# Mutating a nanobody against a DUF1823 domain-containing protein

The starting design was a 126-residue nanobody (VHH) directed at a DUF1823 domain-containing protein from Cyanobacteriota. All structures and binding effects described here were computed, and experiments would be needed to confirm them. Residues are numbered sequentially along each chain, without an antibody numbering scheme.

Target sequence: MTDLPPLNADTIWAILNDTIDDTIANRLVCHYLGYDDKTVDPQWLEAYPDPPNFIESRPAVVKLTRSIPPENKQLLKEQLGFGGYKVDELVPRKTRRATMANWLLSYMQQNQIPL

Starting nanobody: QVQLVESGGGLVQAGGSLRLSCAASGNISNVIRMGWYRQTPGSQRELVATIYGWNGNYAGNTNYVDSVKGRFTISGDNAKNTVYLQMSSLKPEDTAVYYCNLRSFLSGSYEYYDYWGQGTQVTVSS

In silico complex, binder last:
Amino acid sequence: MTDLPPLNADTIWAILNDTIDDTIANRLVCHYLGYDDKTVDPQWLEAYPDPPNFIESRPAVVKLTRSIPPENKQLLKEQLGFGGYKVDELVPRKTRRATMANWLLSYMQQNQIPL
Amino acid sequence: QVQLVESGGGLVQAGGSLRLSCAASGNISNVIRMGWYRQTPGSQRELVATIYGWNGNYAGNTNYVDSVKGRFTISGDNAKNTVYLQMSSLKPEDTAVYYCNLRSFLSGSYEYYDYWGQGTQVTVSS
Repeated sequence: MTDLPPLNADTIWAILNDTIDDTIANRLVCHYLGYDDKTVDPQWLEAYPDPPNFIESRPAVVKLTRSIPPENKQLLKEQLGFGGYKVDELVPRKTRRATMANWLLSYMQQNQIPL
Repeated sequence: QVQLVESGGGLVQAGGSLRLSCAASGNISNVIRMGWYRQTPGSQRELVATIYGWNGNYAGNTNYVDSVKGRFTISGDNAKNTVYLQMSSLKPEDTAVYYCNLRSFLSGSYEYYDYWGQGTQVTVSS
């Protein structure tokens, strides 16, 4: 919990560019969902009493995607200019990491955390 | 440890072009971004351009200060561990020492660390 990178544009790009590994990317999302300090919403706790693994669980990442407000679905493109991965990179691990990065951007916007 | 060596600076007339190079060596596996900054005497270093994932990964990963947009281009060559700043339509106001920057994670930490080159002088005469 004390060894998490700061929430800013550098970290989001590090997730996209695979400089941050799956474990840390997952811990970031779970941290800001509220699992570390037990402030996580009851709707999340009903489905996932323990912090989910968004890399390995398609249902978990689907729930994460649905939790992003509609106006925030494309923040990676809108705020960072990220045009998406190349076709030969489109594997579940990469797309799930992109979802996690976009969720973190949405969290930053909703909580007025600067890039 | 990372070391950065800039080259390509010099004297050029207004309207001219220069290409700066920054060769990186050492442990570069944790690079988050690279960039170019510039500084005139008595002022703080000013960001000029940045590129995320210096290995040339994705479209949209570059940023520029407004005063150089359309005139300067940052790019990387991962085979040579080198980042470039192509400067065109140079103005006397672009005269400065240009520094290469590399931001990475510190080993064993998720804190960012900035490495800097020694700088290369660019002088644009009117």

The nanobody sat over a helix near the target's N-terminus. There, target Asp10 formed salt bridges with binder Arg33 (CDR1) and Arg103 (CDR3), hydrogen-bonded to binder Tyr52 (CDR2) and touched binder Ile32 (CDR1). Tyr52 and the framework's Asn61 rested against target Trp13.

CDR2's Tyr58 reached target Asn17, Phe82, Tyr85 and Glu89. In CDR3, Phe105 covered target Ala14, Thr19 and Ile20, Tyr110 met target Pro5 and Ile24, and Tyr112 lay beside target Pro6, Asp10 and Thr11. Each mutant was built on the best design so far and compared with it.

## Tyr112→Phe

Tyr112→Phe in CDR3 was predicted to strengthen binding. The tyrosine had hydrogen-bonded to target Thr11, including its backbone. Phenylalanine gave up that bonding but lay against target Pro6, Asp10 and Thr11, while binder Ile32 gained contact with target Ala14 and Thr19 and binder Phe105 lost it. The site may favor a plain ring because burying a hydroxyl can cost more than its hydrogen bonds repay. This mutant became the best design so far.

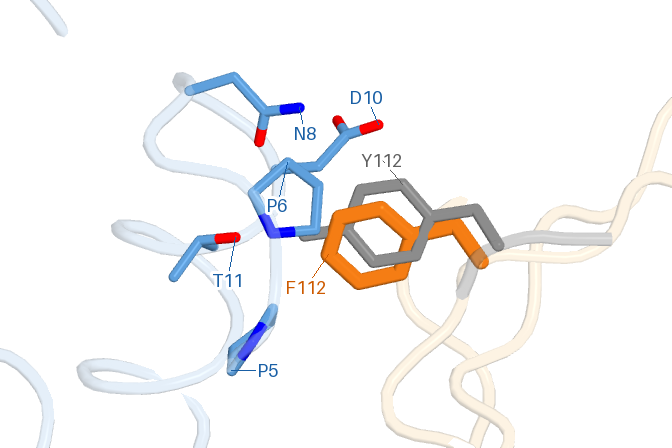
Tyr112→Phe beside target Pro6, Asp10 and Thr11, with the old side chain in gray, the new one in orange and target residues in blue. Dashes in these pictures mark polar contacts in a single prediction; a bond that most other predictions lack is treated as absent in the text.

## Asn30→His/Tyr110→Leu

Asn30→His/Tyr110→Leu gave a predicted loss and was set aside. CDR1 position 30 only grazed target Thr19 with either side chain. In CDR3, Tyr110 had spanned target Asp3, Leu4, Pro5 and Ile24, whereas leucine reached only Asp3 and Ile24. Reduced coverage of this largely nonpolar patch was a plausible cause, although the histidine could have contributed.

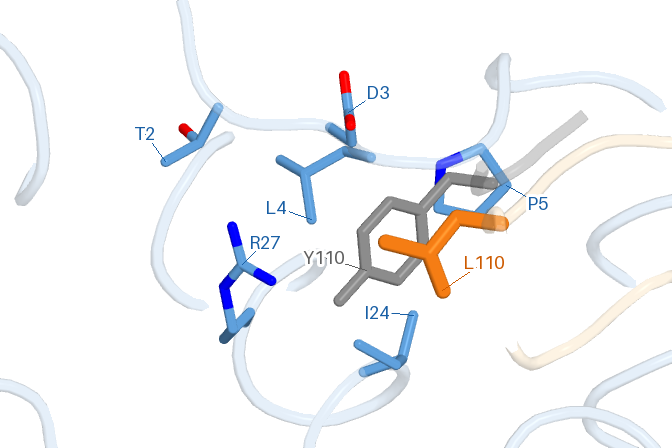
Tyr110→Leu near target Asp3, Leu4, Pro5 and Ile24.

## Ile32→Leu/Ser109→Asn

Combining Ile32→Leu in CDR1 with Ser109→Asn in CDR3 was predicted to destabilize the complex greatly, and the mutant could not be placed reliably. Ile32 had fitted against target Asp10, Ala14 and Thr19, while Ser109 had made no lasting contact. Leucine branches farther from the backbone and might fit that space poorly, but the two effects could not be separated. Neither mutation was kept.

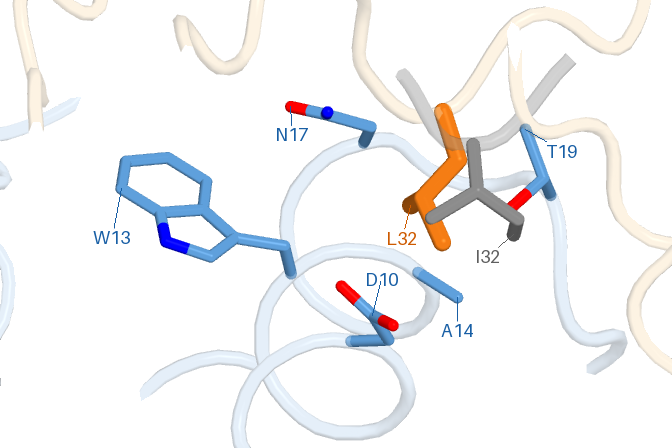
Ile32→Leu with target Asp10, Ala14 and Thr19.

## Tyr52→His/Phe112→Trp

A large predicted loss followed Tyr52→His/Phe112→Trp, which was discarded with its binding position uncertain. Both original rings had touched target Asp10, with Tyr52 also hydrogen-bonding to it and leaning on target Trp13. The shorter histidine might not preserve that bond, and tryptophan would need more room near target Pro6 and Thr11.

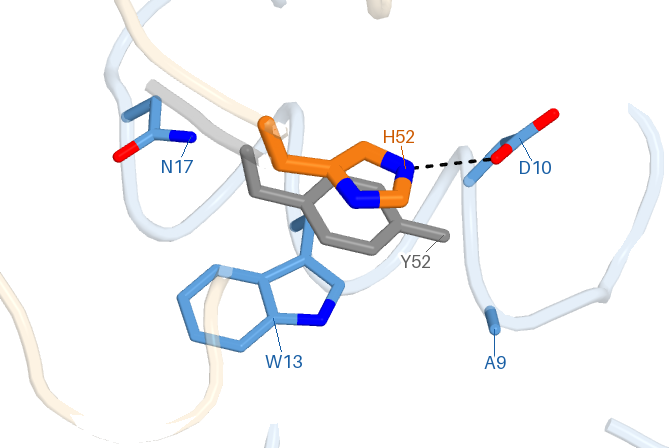
Tyr52→His near target Asp10 and Trp13.

## Ser109→Asn/Phe112→Leu

The CDR3 pair Ser109→Asn/Phe112→Leu was predicted to weaken binding sharply, leaving no trustworthy model of the complex. Leucine removed the flat ring that had covered target Pro6, Asp10 and Thr11. However, Ser109→Asn had now appeared in two heavy losses, so an effect on loop shape was also possible despite the serine's lack of steady contact. The pair was dropped.

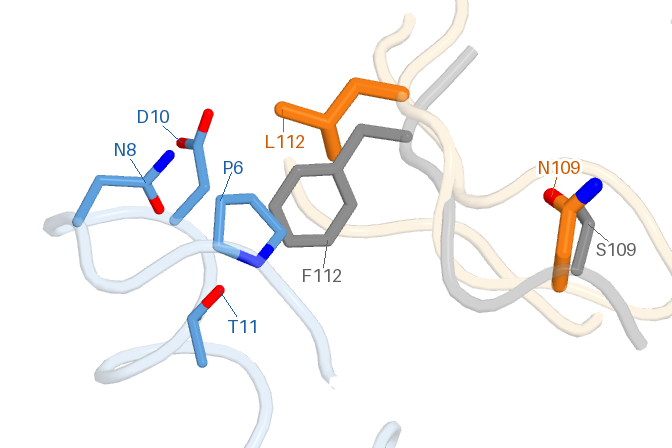
Ser109→Asn/Phe112→Leu, shown with target Pro6, Asn8, Asp10 and Thr11.

## Gly53→Ser/Tyr58→Asn

In CDR2, Gly53→Ser/Tyr58→Asn left predicted binding about the same and was not adopted. Position 53 still only brushed target Asn17. Tyr58 had lain against target Asn17, Asp18, Tyr85 and Lys94, hydrogen-bonding to the lysine, whereas asparagine held no steady contact. Binder Phe105 regained target Ala14 and Thr19 from Ile32, and binder Tyr110 reached target Ile20, which may have compensated.

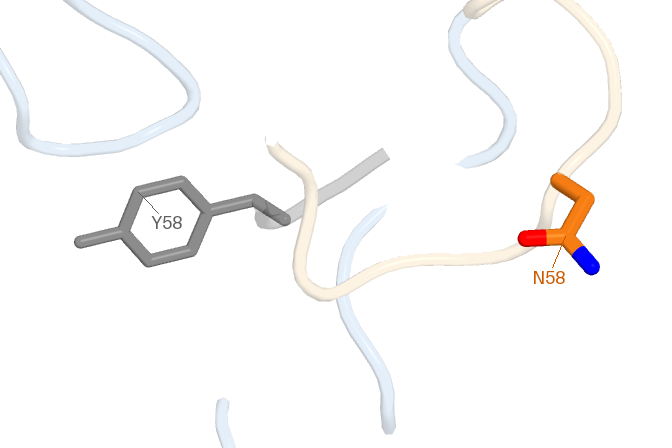
Tyr58→Asn, with the old binder laid onto the new pose and no target residue near enough to be drawn.

## Tyr52→Asp/Tyr58→Phe

Tyr52→Asp/Tyr58→Phe, both in CDR2, was predicted to destabilize the complex severely and was rejected. No dependable pose emerged. Aspartate would replace the hydrogen-bond donor to target Asp10 with a repelling negative charge and remove the ring beside target Trp13. That seemed more disruptive than losing Tyr58's hydroxyl, though neither change was tested alone.

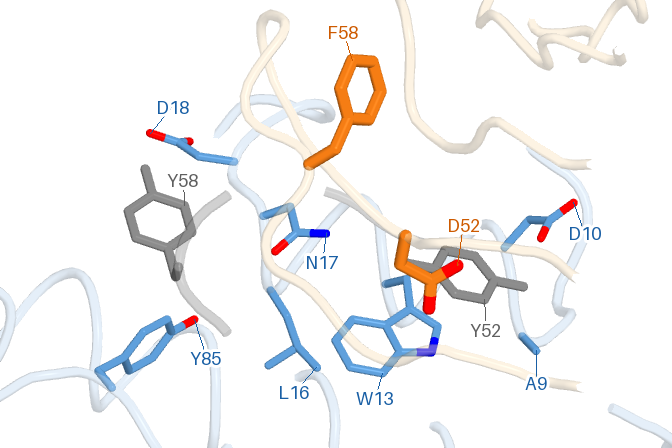
Tyr52→Asp/Tyr58→Phe laid onto the earlier design's pose, with target Asp10, Trp13, Asn17 and Tyr85.

## Gly53→Ser

On its own, Gly53→Ser made little predicted difference, so glycine stayed. A glancing contact with target Asn17 became a backbone hydrogen bond, and the pose shifted. Binder Trp54 gained target Trp13 and Phe82, but binder Tyr58 left target Asn17, and binder Asn61 lost target Trp13 and its hydrogen bond to the backbone of target Leu80. The gains and losses apparently balanced.

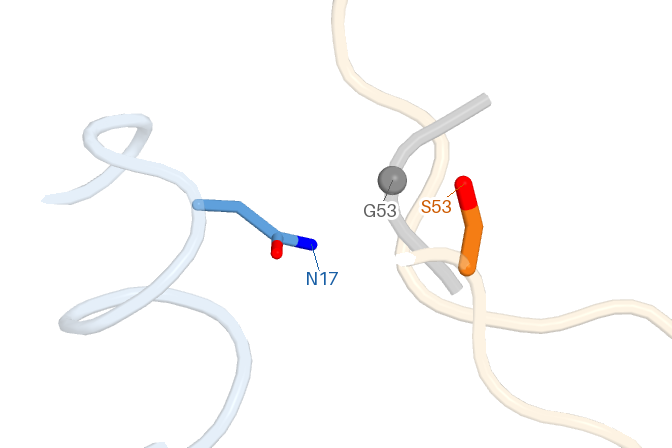
Gly53→Ser next to target Asn17.

## Tyr58→Asn/Phe105→Trp

With Tyr58→Asn/Phe105→Trp, predicted binding weakened greatly and the nanobody's placement became uncertain. Phe105 in CDR3 had nestled against target Pro5, Ile20 and Ile24. Because Tyr58→Asn had been tolerated alongside Gly53→Ser, the bulky tryptophan was the likelier cause, though this was not isolated. The mutant went no further.

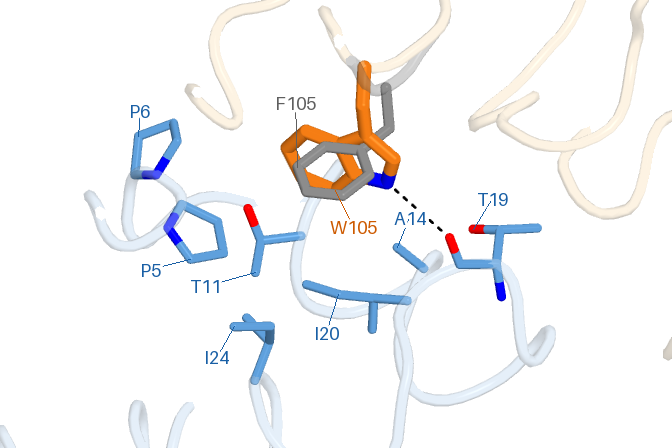
Phe105→Trp among target Pro5, Thr19, Ile20 and Ile24.

## Tyr52→Trp/Arg103→Asn

Tyr52→Trp/Arg103→Asn produced a large predicted loss without a credible pose and was abandoned. Both mutations altered partners of target Asp10. Tryptophan lacks the hydroxyl of Tyr52, and the short, neutral asparagine cannot supply the salt bridge of Arg103. The carboxylate was probably left poorly satisfied.

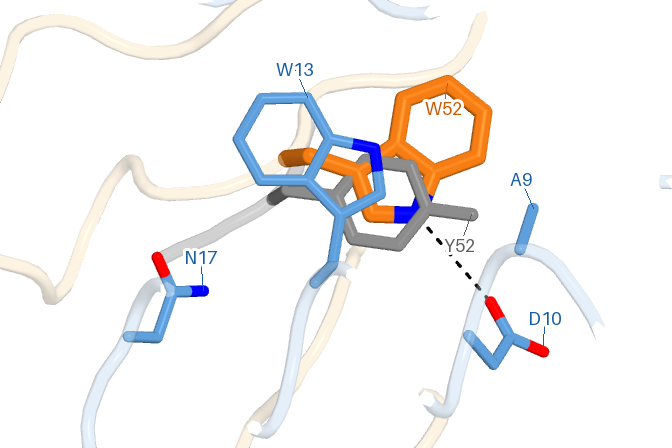
Tyr52→Trp beside target Asp10 and Trp13.

## Tyr52→Met/Tyr58→Leu

The CDR2 mutations Tyr52→Met/Tyr58→Leu were predicted to weaken binding markedly and were not retained. The complex could not be modelled with confidence. These side chains offer nonpolar bulk but cannot reproduce the tyrosines' hydrogen bonds to target Asp10 and Lys94. Every replacement of Tyr52 had accompanied a large loss, suggesting that its ring and hydroxyl mattered, although each came with a second mutation.

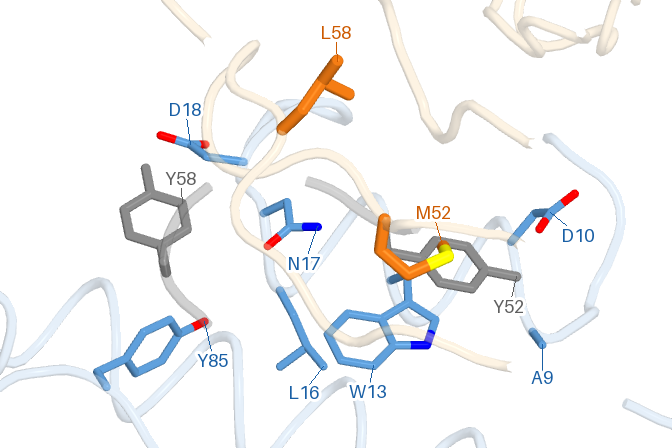
Tyr52→Met/Tyr58→Leu laid onto the earlier design's pose, near target Asp10, Trp13, Asn17 and Tyr85.

## Ile32→Val/Leu106→Asn

Ile32→Val/Leu106→Asn was predicted to stabilize the complex and became the best design so far. Valine stayed against target Asp10 and Ala14 but no longer reached Thr19, and binder Tyr58 regained target Phe82. CDR3 position 106 made no steady contact before or after. Valine keeps isoleucine's branching in less space, and asparagine may suit a position away from the target, but the contacts did not show which helped.

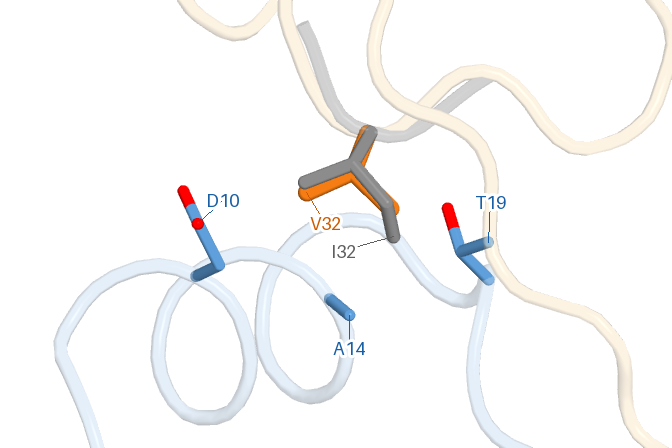
Ile32→Val with target Asp10, Ala14 and Thr19.

## Asn30→Thr

Asn30→Thr in CDR1 brought a predicted loss, so asparagine remained. Both residues merely skimmed target Thr19, and binder Asn57 even gained a hydrogen bond to target Glu89. The contacts did not explain the result. Since histidine here had also been part of a loss, asparagine may support the loop's shape.

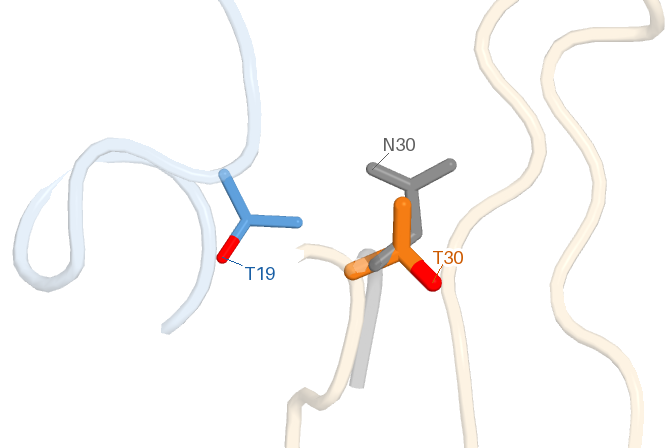
Asn30→Thr near target Thr19.

## Val32→Ile/Tyr58→Asn

Val32→Ile/Tyr58→Asn was predicted to weaken binding and was not carried forward. Isoleucine recovered the contact with target Thr19, but position 58 lost target Asn17, Phe82 and Tyr85 and only grazed Glu89. Losing the ring could have hurt, yet that change had been tolerated once before, so reversing the valine mutation may have mattered as well.

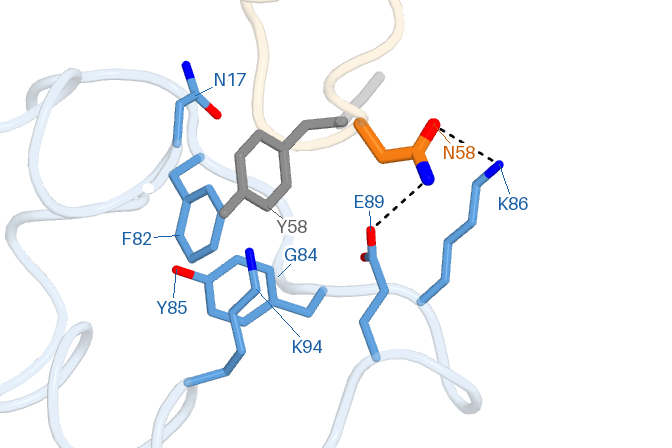
Tyr58→Asn with target Asn17, Phe82, Tyr85 and Glu89.

## Arg33→Lys/Phe112→Trp

For Arg33→Lys/Phe112→Trp, the prediction was a less stable complex, and both mutations were dropped. Lysine kept the salt bridge to target Asp10 but lost arginine's close packing against it. Tryptophan touched the same target residues as phenylalanine: Pro6, Asp10 and Thr11. Either the loss of arginine's broad, flat guanidinium group or a poorer fit of the larger ring could have been responsible.

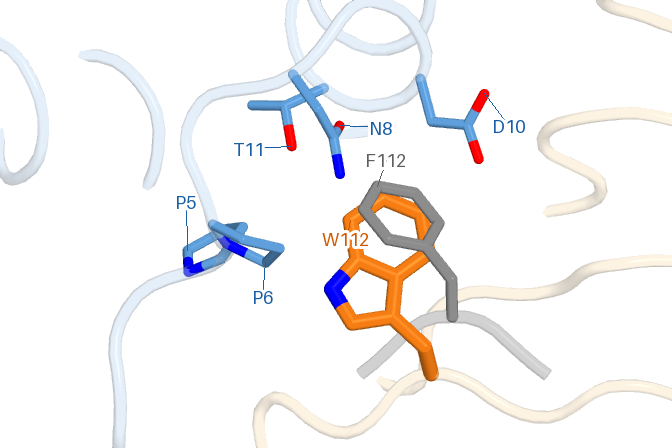
Phe112→Trp against target Pro6, Asp10 and Thr11.

## Trp54→Leu/Phe105→Tyr

Trp54→Leu/Phe105→Tyr yielded a predicted gain and became the best design so far. Neither residue at CDR2 position 54 held steady contact with the target. Phe105 had faced target Pro5, Ile20 and Ile24, whereas tyrosine settled against Thr19 and Ile20, and binder Val32 lost target Ala14. A hydroxyl-bearing ring may suit this partly polar loop, but removing the unengaged tryptophan could also have helped.

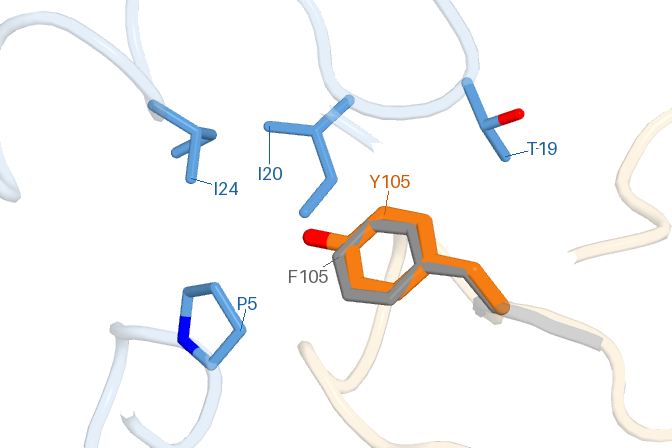
Phe105→Tyr among target Pro5, Thr19, Ile20 and Ile24.

## Gly53→Ser/Phe112→Glu

Gly53→Ser/Phe112→Glu was predicted to destabilize the complex greatly and was rejected. Position 53 again formed a backbone hydrogen bond to target Asn17, and the pose shifted, with binder Tyr58 losing target Phe82 and Tyr85. Glutamate kept target Pro6 and hydrogen-bonded to Asn8, but brought a negative charge close to Asp10. As the serine alone had been neutral in an earlier design, charge repulsion and loss of the ring were the likely causes.

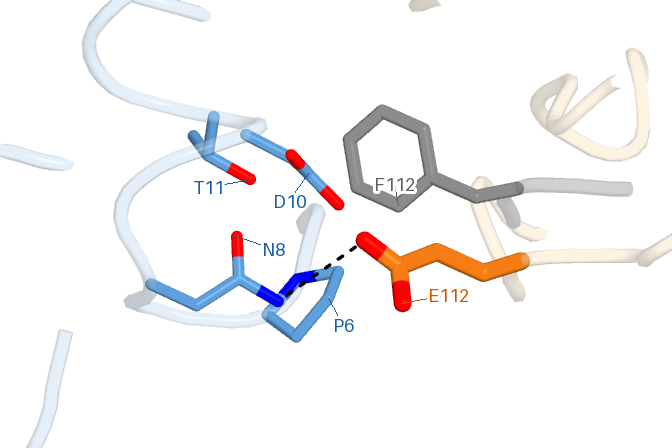
Phe112→Glu beside target Pro6, Asn8, Asp10 and Thr11.

## Asn57→Leu/Tyr105→Asn

A steep predicted loss came with Asn57→Leu/Tyr105→Asn, and neither mutation was kept. In CDR2, position 57 went from no steady contact to a faint touch on target Glu89, an acidic residue that leucine complements poorly. Asn105 hydrogen-bonded to the backbone of target Thr19 but gave up the ring's packing against Thr19 and Ile20. That bond probably could not replace the lost surface, though the leucine may have shared responsibility.

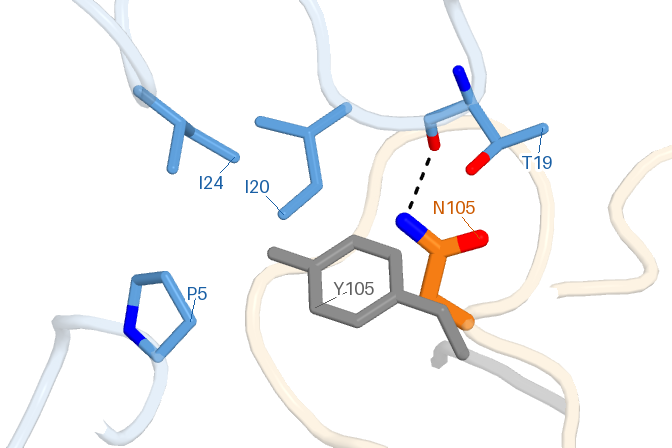
Tyr105→Asn near target Thr19 and Ile20.

## The resulting design

The best design overall carried Ile32→Val/Trp54→Leu/Phe105→Tyr/Leu106→Asn/Tyr112→Phe. It was predicted to bind far more strongly than the starting nanobody, with a confidently modelled interface.

Final nanobody: QVQLVESGGGLVQAGGSLRLSCAASGNISNVVRMGWYRQTPGSQRELVATIYGLNGNYAGNTNYVDSVKGRFTISGDNAKNTVYLQMSSLKPEDTAVYYCNLRSYNSGSYEFYDYWGQGTQVTVSS

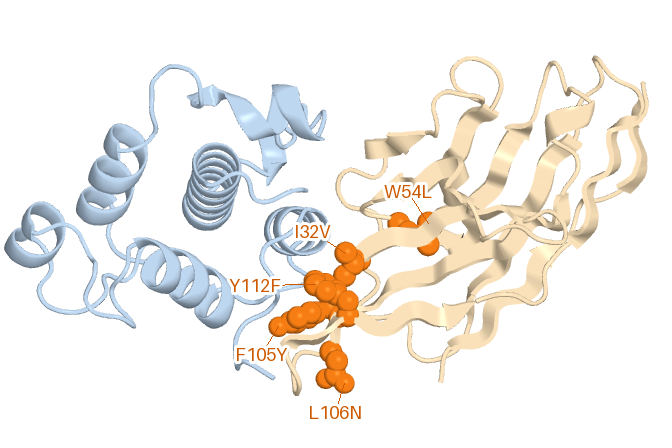
The whole final complex, with the target in pale blue, the binder in pale orange and side chains that differ from the start as orange spheres.

## What this target wants from a binder

The predictions favored an interface centered on target Asp10. Binder Arg33 and Arg103 supplied positive charge, Tyr52 donated a hydrogen bond while joining Asn61 against target Trp13, and the compact Val32 fitted alongside. Every mutant that replaced either arginine or Tyr52 lost predicted binding, though always with a second mutation present.

Around this center, the predictions favored single aromatic rings on the binder. Phe112 over target Pro6, Asp10 and Thr11 had the clearest support, being the only gain traced to one mutation. Tyr105 covered target Thr19 and Ile20, and Tyr110 covered the target's N-terminal loop and Ile24. Tyr58, against target Phe82 and Tyr85 and hydrogen-bonded to Glu89, appeared less essential. Away from steady contact, Leu54 and Asn106 accompanied gains, and Asn30 was best left alone.

The predictions argued against acidic side chains near target Asp10, tryptophan at binder positions 52, 105 or 112, and smaller nonaromatic residues at 105, 110 or 112, mostly on the evidence of paired mutations. They gave little reason to pursue extra hydrogen bonds at the expense of a well-fitted ring.